Q: The target is [ribosomal protein bS18]-alanine N-acetyltransferase from Peptoniphilus: MKKITRIANKKDVDAIYEIEVENFEFPWSKNSIENAIVKDDLQDIIITEVDRKIVGYISYMIVFDEIHIANVAVKSEFRGQKISLDLFDFLTKMADEKKLKITLEVEEKNKIAFNLYRKYNFKILGKRNDYYGIDRDAYIMWRE

The starting nanobody is: EVQLVESGGGLVQAGGSLRLSCVASGITVSTEIIAWYRQPPGNERDWVATIDDSYKDYADSVKGRFTVSRDNAKNTLYLQMNSLEPEDTATYYCWDFRRQIWGQGTLVTVSS

Every structure and outcome here is a prediction, with no measurement behind it.

What does R99K do in the binder's CDR3, where arginine grazes target F26 and W28?

A: Computed binding hardly changes, so the starting design remains the baseline. Lysine only brushes W28, suggesting a peripheral position.

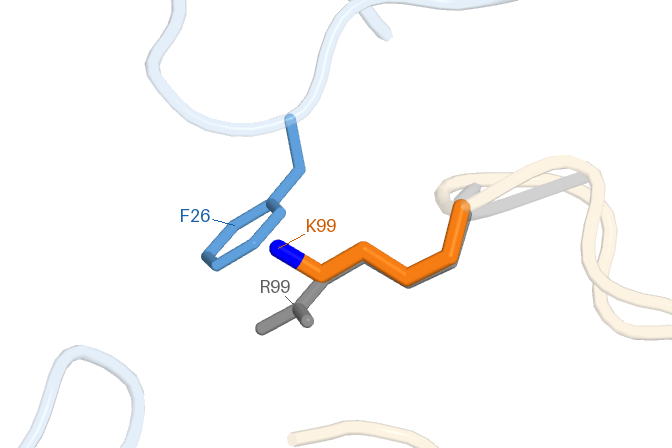
R99K beside target F26, with the old side chain gray, the new one orange and the target blue. Dashes in these pictures mark polar contacts in a single prediction; a bond that most other predictions lack is treated as absent in the text.

Q: CDR3's Q100 rests against target W28 and S32 and hydrogen-bonds to Q43. What about Q100V?

A: Computed binding goes down sharply, and Q100 stays. No reliable pose emerges, though valine's inability to form that hydrogen bond may matter.

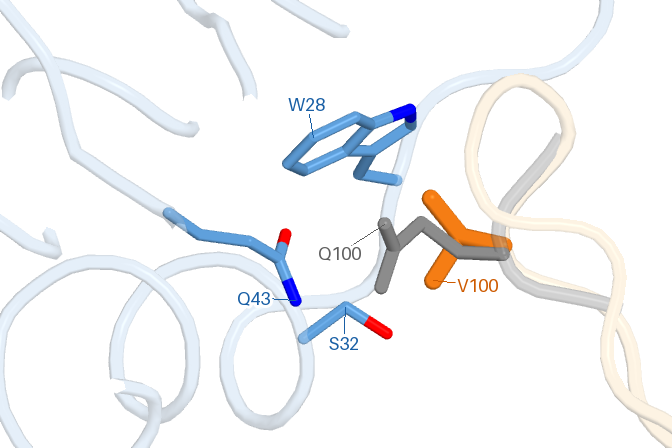
Q100V overlaid on the baseline pose, with target W28, S32 and Q43.

Q: And Y55R+Q100P, replacing that glutamine and a CDR2 tyrosine lying against target V63 and F64?

A: This mutant is a poorer predicted binder and is dropped. Its placement is uncertain. Proline removes a polar side chain and constrains the backbone, but neither mutation is isolated.

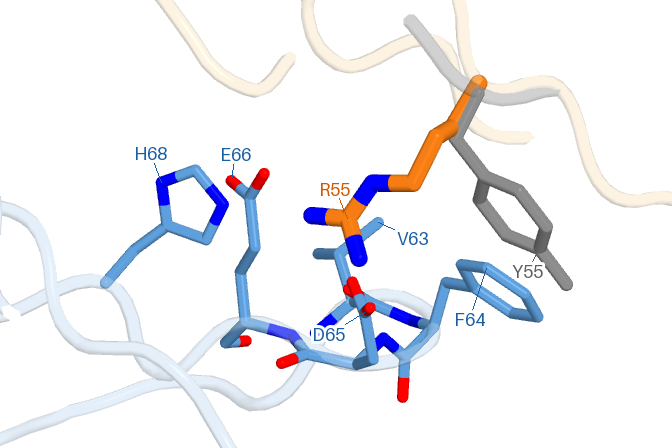
Y55R overlaid on the baseline pose, near target V63, F64 and E66.

Q: T50 in CDR2 has no consistent target contact. How does T50I fare?

A: Computed binding goes up, and T50I joins the baseline. Isoleucine meets target M61, probably extending the hydrophobic contact surface.

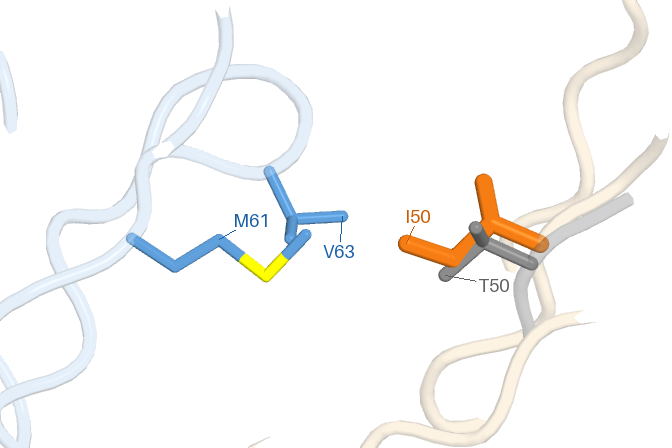
T50I with target M61 and V63.

Q: What about D53E+D57E, at two CDR2 aspartates that also lack steady contacts?

A: The mutant is expected to be a stronger binder, and both mutations are kept. E53 forms a salt bridge with target R128, while E57 lies against V63 and F64. Target V63 also trades binder I33 for I50. Glutamate's extra methylene plausibly supplies reach, though either mutation could be responsible.

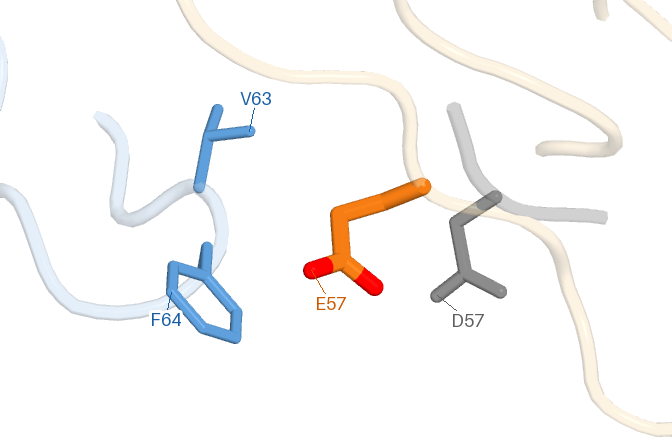
D57E with target V63 and F64.

Q: Binder Y55 now touches target F64 and E66, and CDR3's W95 touches Q43 and M61. What does Y55V+W95R do?

A: It gives a much poorer predicted binder and is discarded. There is no dependable pose to inspect, but losing two aromatic side chains may strip away packing.

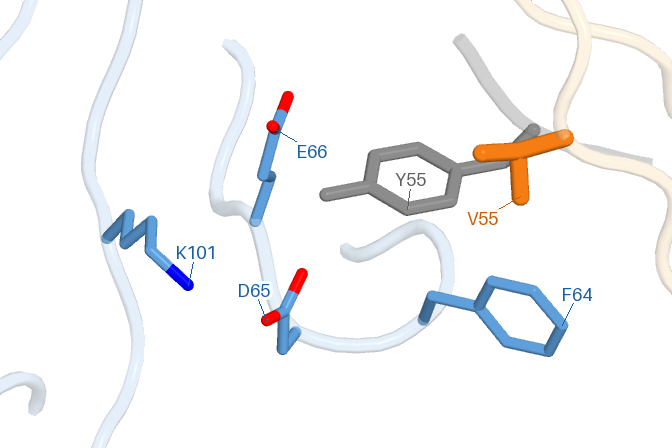
Y55V near target F64, D65 and E66.

Q: Y55Q+R98A changes that tyrosine and CDR3's R98. The arginine forms a salt bridge with target E105, touches and hydrogen-bonds to Y131, and bonds to W28 through its backbone. What happens?

A: Computed binding goes down steeply, so the baseline holds. The mutant cannot be placed reliably. Alanine could not replace arginine's side-chain interactions, although Y55Q may contribute too.

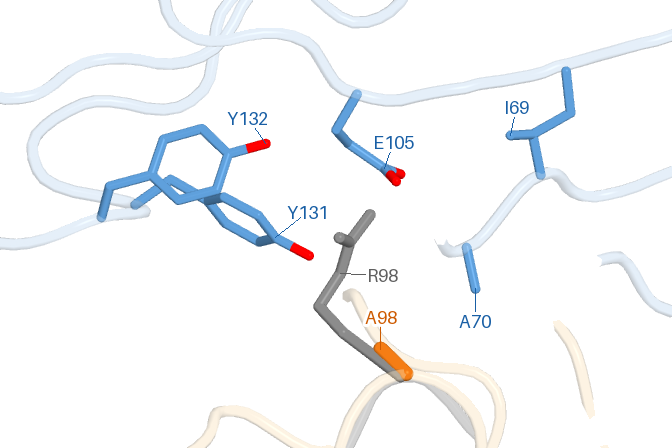
R98A near target E105, Y131 and Y132.

Q: And I33L+Q100R? CDR1's I33 sits against target M61 and H68, and Q100 still meets target W28, S32 and Q43.

A: A far weaker binder is expected, and neither mutation is kept. With no trustworthy pose, altered branching at 33 and added length and charge at 100 are only possible causes.

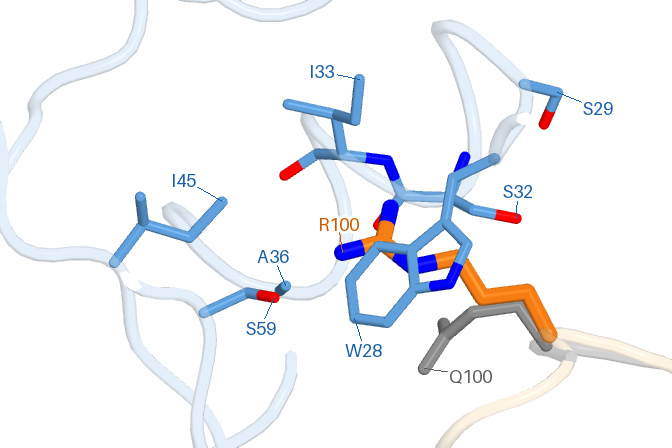
Q100R overlaid on the baseline pose, near target W28, S29 and S32.

Q: What does R98M do alone, given arginine's contacts with target W28, E105 and Y131?

A: Computed binding goes down a long way, and R98 stays. No clear pose emerges. Methionine is long but neutral, suggesting that arginine's charge or hydrogen bonding matters here.

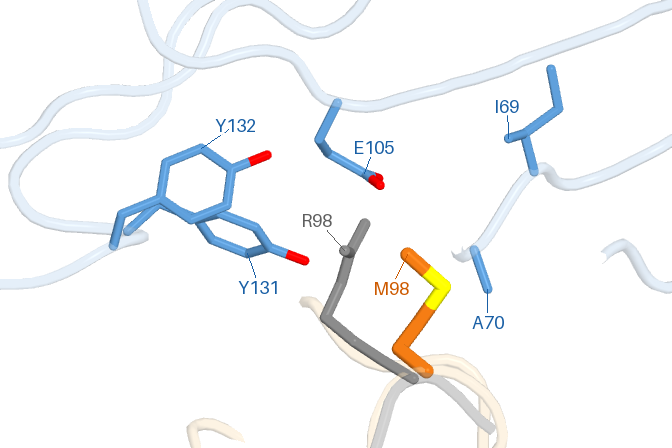
R98M overlaid on the baseline pose, near target E105, Y131 and Y132.

Q: Binder I50 currently touches target V63. How about I50W?

A: This is a much poorer predicted binder, so I50 stays. Tryptophan still meets V63, but framework Y37 loses its hydrogen bond to target D40, framework W47 leaves target L42, and binder W95 leaves M61. The large ring probably pushes that face of the nanobody away.

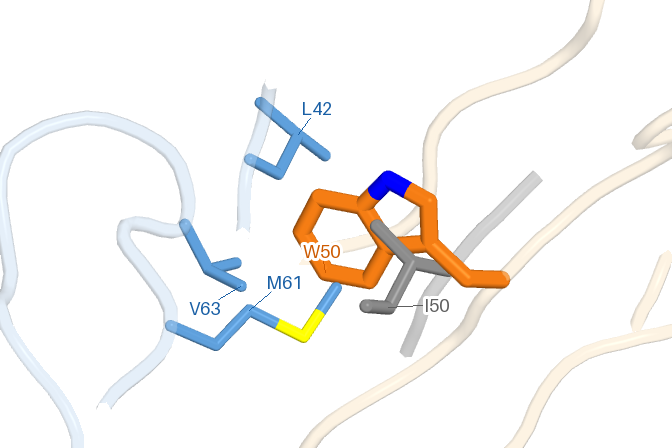
I50W with target L42, M61 and V63.

Q: What about Y55E+Q100G, replacing the tyrosine on target F64 and E66 and the glutamine bonded to target Q43?

A: The mutant is expected to be a far weaker binder and is set aside. Its pose is unresolved. Glutamate might repel E66, and glycine gives up glutamine's side-chain contacts, but their effects cannot be separated.

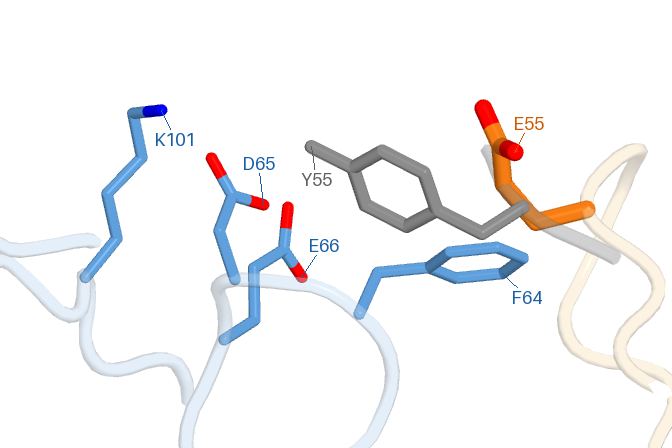
Y55E near target F64, D65 and E66.

Q: In CDR1, T31 touches target R128 and E32 hydrogen-bonds to target Y131. What follows from T31F+E32I?

A: Computed binding goes down, and the baseline stands. F31 contacts both target residues and bonds to R128 through its backbone. However, I32 merely grazes Y131, and framework E44 loses its salt bridge to target K39. The lost polar interactions may outweigh the added packing.

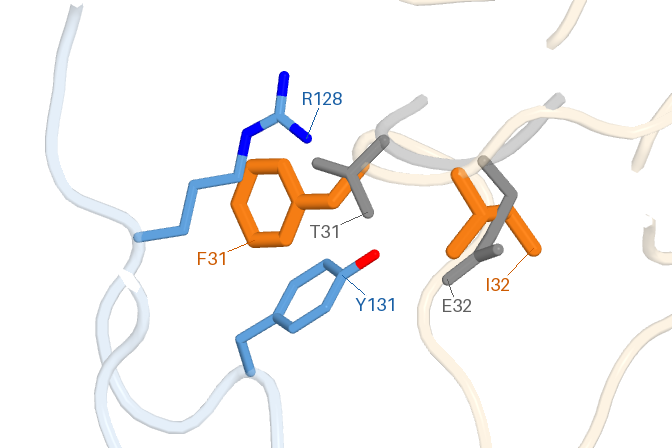
T31F+E32I with target R128 and Y131.

Q: CDR2's D52 sits near the similarly charged target E66, while Y55 touches target F64 and E66. What does D52F+Y55R do?

A: Computed binding goes up greatly, making this the baseline. F52 nestles against target F64 and H68, and R55 keeps the F64 contact while forming a salt bridge with E66. Binder I50 also reaches F64 and E57 bonds to its backbone, though binder F97 leaves target W28.

Replacing repulsion with attraction and aromatic packing is the likely explanation. Neither mutation earns sole credit, but Y55R's earlier showing beside Q100P evidently does not rule it out.

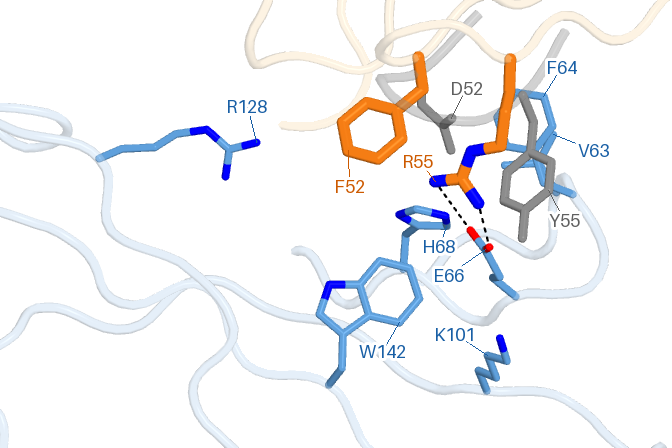
D52F+Y55R near target F64, E66 and H68.

Q: And E57D+F97L? Besides that backbone bond, E57 touches target V63 and F64. CDR3's F97 contacts target Q43, Y60, M61, H68 and A70.

A: The result is a poorer predicted binder, which is not kept. D57 retains only packing against F64, L97 reaches only M61 and A70, and binder I33 loses M61. Both smaller side chains seem to fill their sites less well.

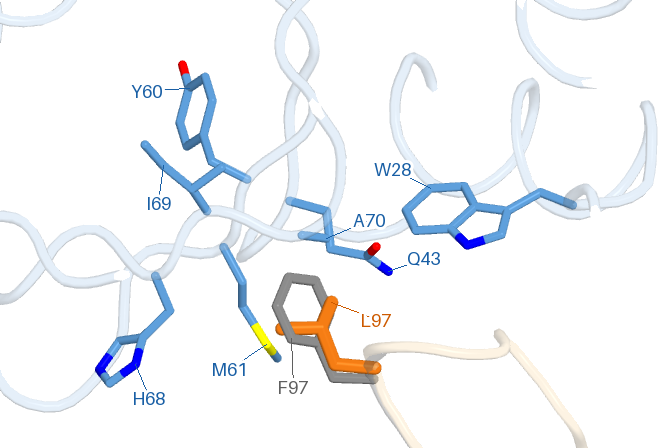
F97L among target Q43, Y60, M61, H68 and A70.

Q: CDR2's I51 only skims target F64, while Q100 retains its contacts with target W28, S32 and Q43. What about I51Y+Q100Y?

A: A weaker binder is expected, so the baseline is unchanged. Y100 keeps those partners and adds a bond to the S32 backbone, while Y51 has no steady contact. Binder E32 and I50 lose packing against target Y131 and L42, respectively. Those losses may matter, since the contacts at the mutated positions do not explain the drop.

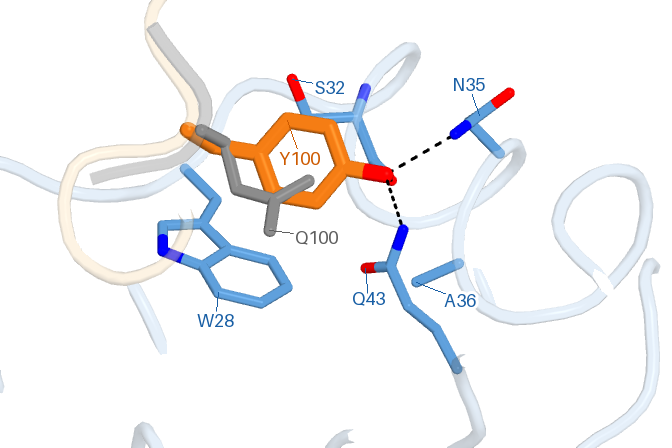
Q100Y near target W28, S32 and Q43.

Q: How does F97I+Q100D fare, changing the ring beside target Y60 and H68 and the glutamine bonded to Q43?

A: Computed binding goes down heavily, and both mutations are rejected. I97 touches target W28 and M61 and makes a backbone bond to W28, but loses the ring's other partners. D100 bonds to target S32 and the S29 backbone instead of Q43, and binder E32 loses Y131. The new hydrogen bonds apparently cannot compensate.

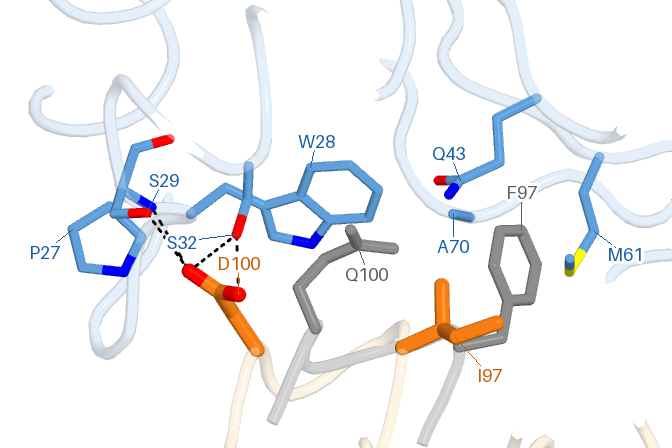
F97I+Q100D near target W28, S29, S32, Q43 and M61.

Q: Binder F52 rests on target F64 and H68. What does F52W change?

A: Computed binding stays about level, and F52 remains. Tryptophan keeps both contacts and adds target W142, while binder I50 loses F64, possibly an even trade.

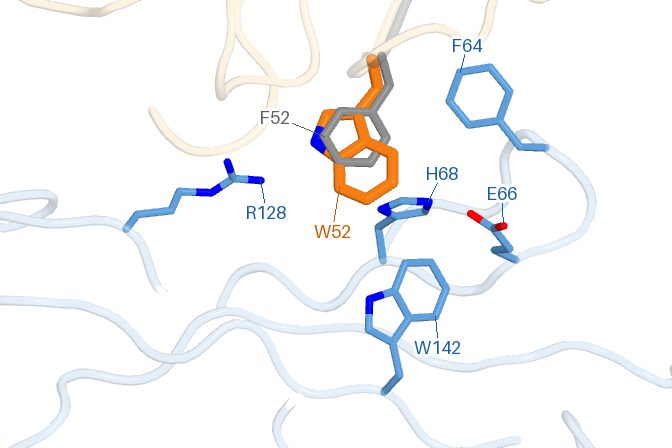
F52W near target F64, H68 and W142.

Q: And I51N+E53K, where I51 brushes target F64 and E53 pairs with target R128?

A: This mutant is a poorer predicted binder and is not adopted. N51 still brushes F64, but K53 puts a positive charge beside R128. Repulsion is a plausible cause, even though binder T31 gains a backbone bond to R128, and I51N may also contribute.

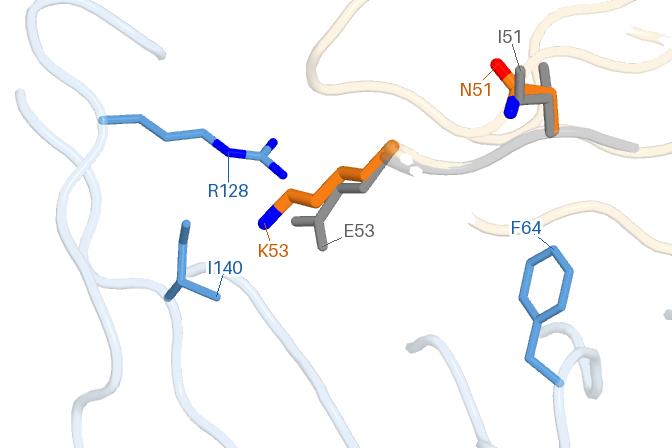
I51N+E53K with target F64, R128 and I140.

Q: Which design is best overall?

A: The one carrying T50I+D52F+E53 and the other retained CDR2 changes, in full T50I+D52F+D53E+Y55R+D57E. It is a far better predicted binder than the start, with a confidently modelled interface.

Its sequence is: EVQLVESGGGLVQAGGSLRLSCVASGITVSTEIIAWYRQPPGNERDWVAIIFESRKEYADSVKGRFTVSRDNAKNTLYLQMNSLEPEDTATYYCWDFRRQIWGQGTLVTVSS

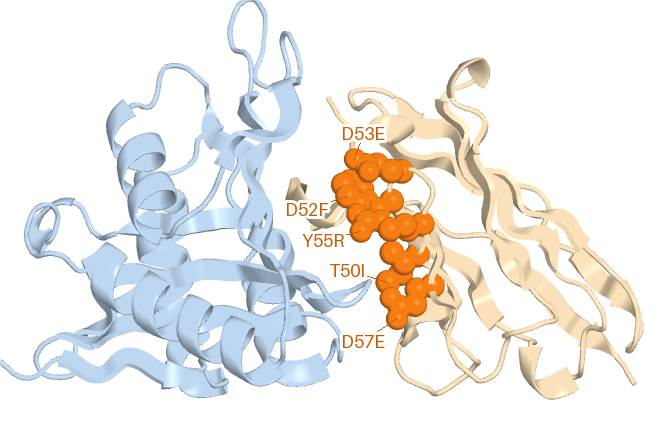
The final complex, with the target pale blue, the binder pale orange and the mutated side chains as orange spheres.

Q: What does this target want from a binder?

A: The predictions favor a CDR2 that covers the hydrophobic surface around target V63 and F64 and complements the nearby charges. That means isoleucine at 50, phenylalanine or tryptophan at 52, glutamate at 53 facing target R128, arginine at 55 facing target E66, and glutamate at 57 reaching the F64 backbone. Of the retained mutations, only T50I shows its benefit alone.

They also favor preserving CDR3: aromatic W95 and F97 around target Q43 and M61, R98 against target Y131, and Q100 bonded to Q43. The evidence is most direct for R98 and Q100. In CDR1, T31, E32 and I33 support the interface, as do framework Y37, E44 and W47.

The predictions argue against tryptophan at 50, methionine at 98 and valine at 100. Less certainly, they discourage shrinking 57 or 97, removing the polar group at 32, and placing like charges beside target E66 or R128. An added contact need not raise computed binding when others are lost to accommodate it.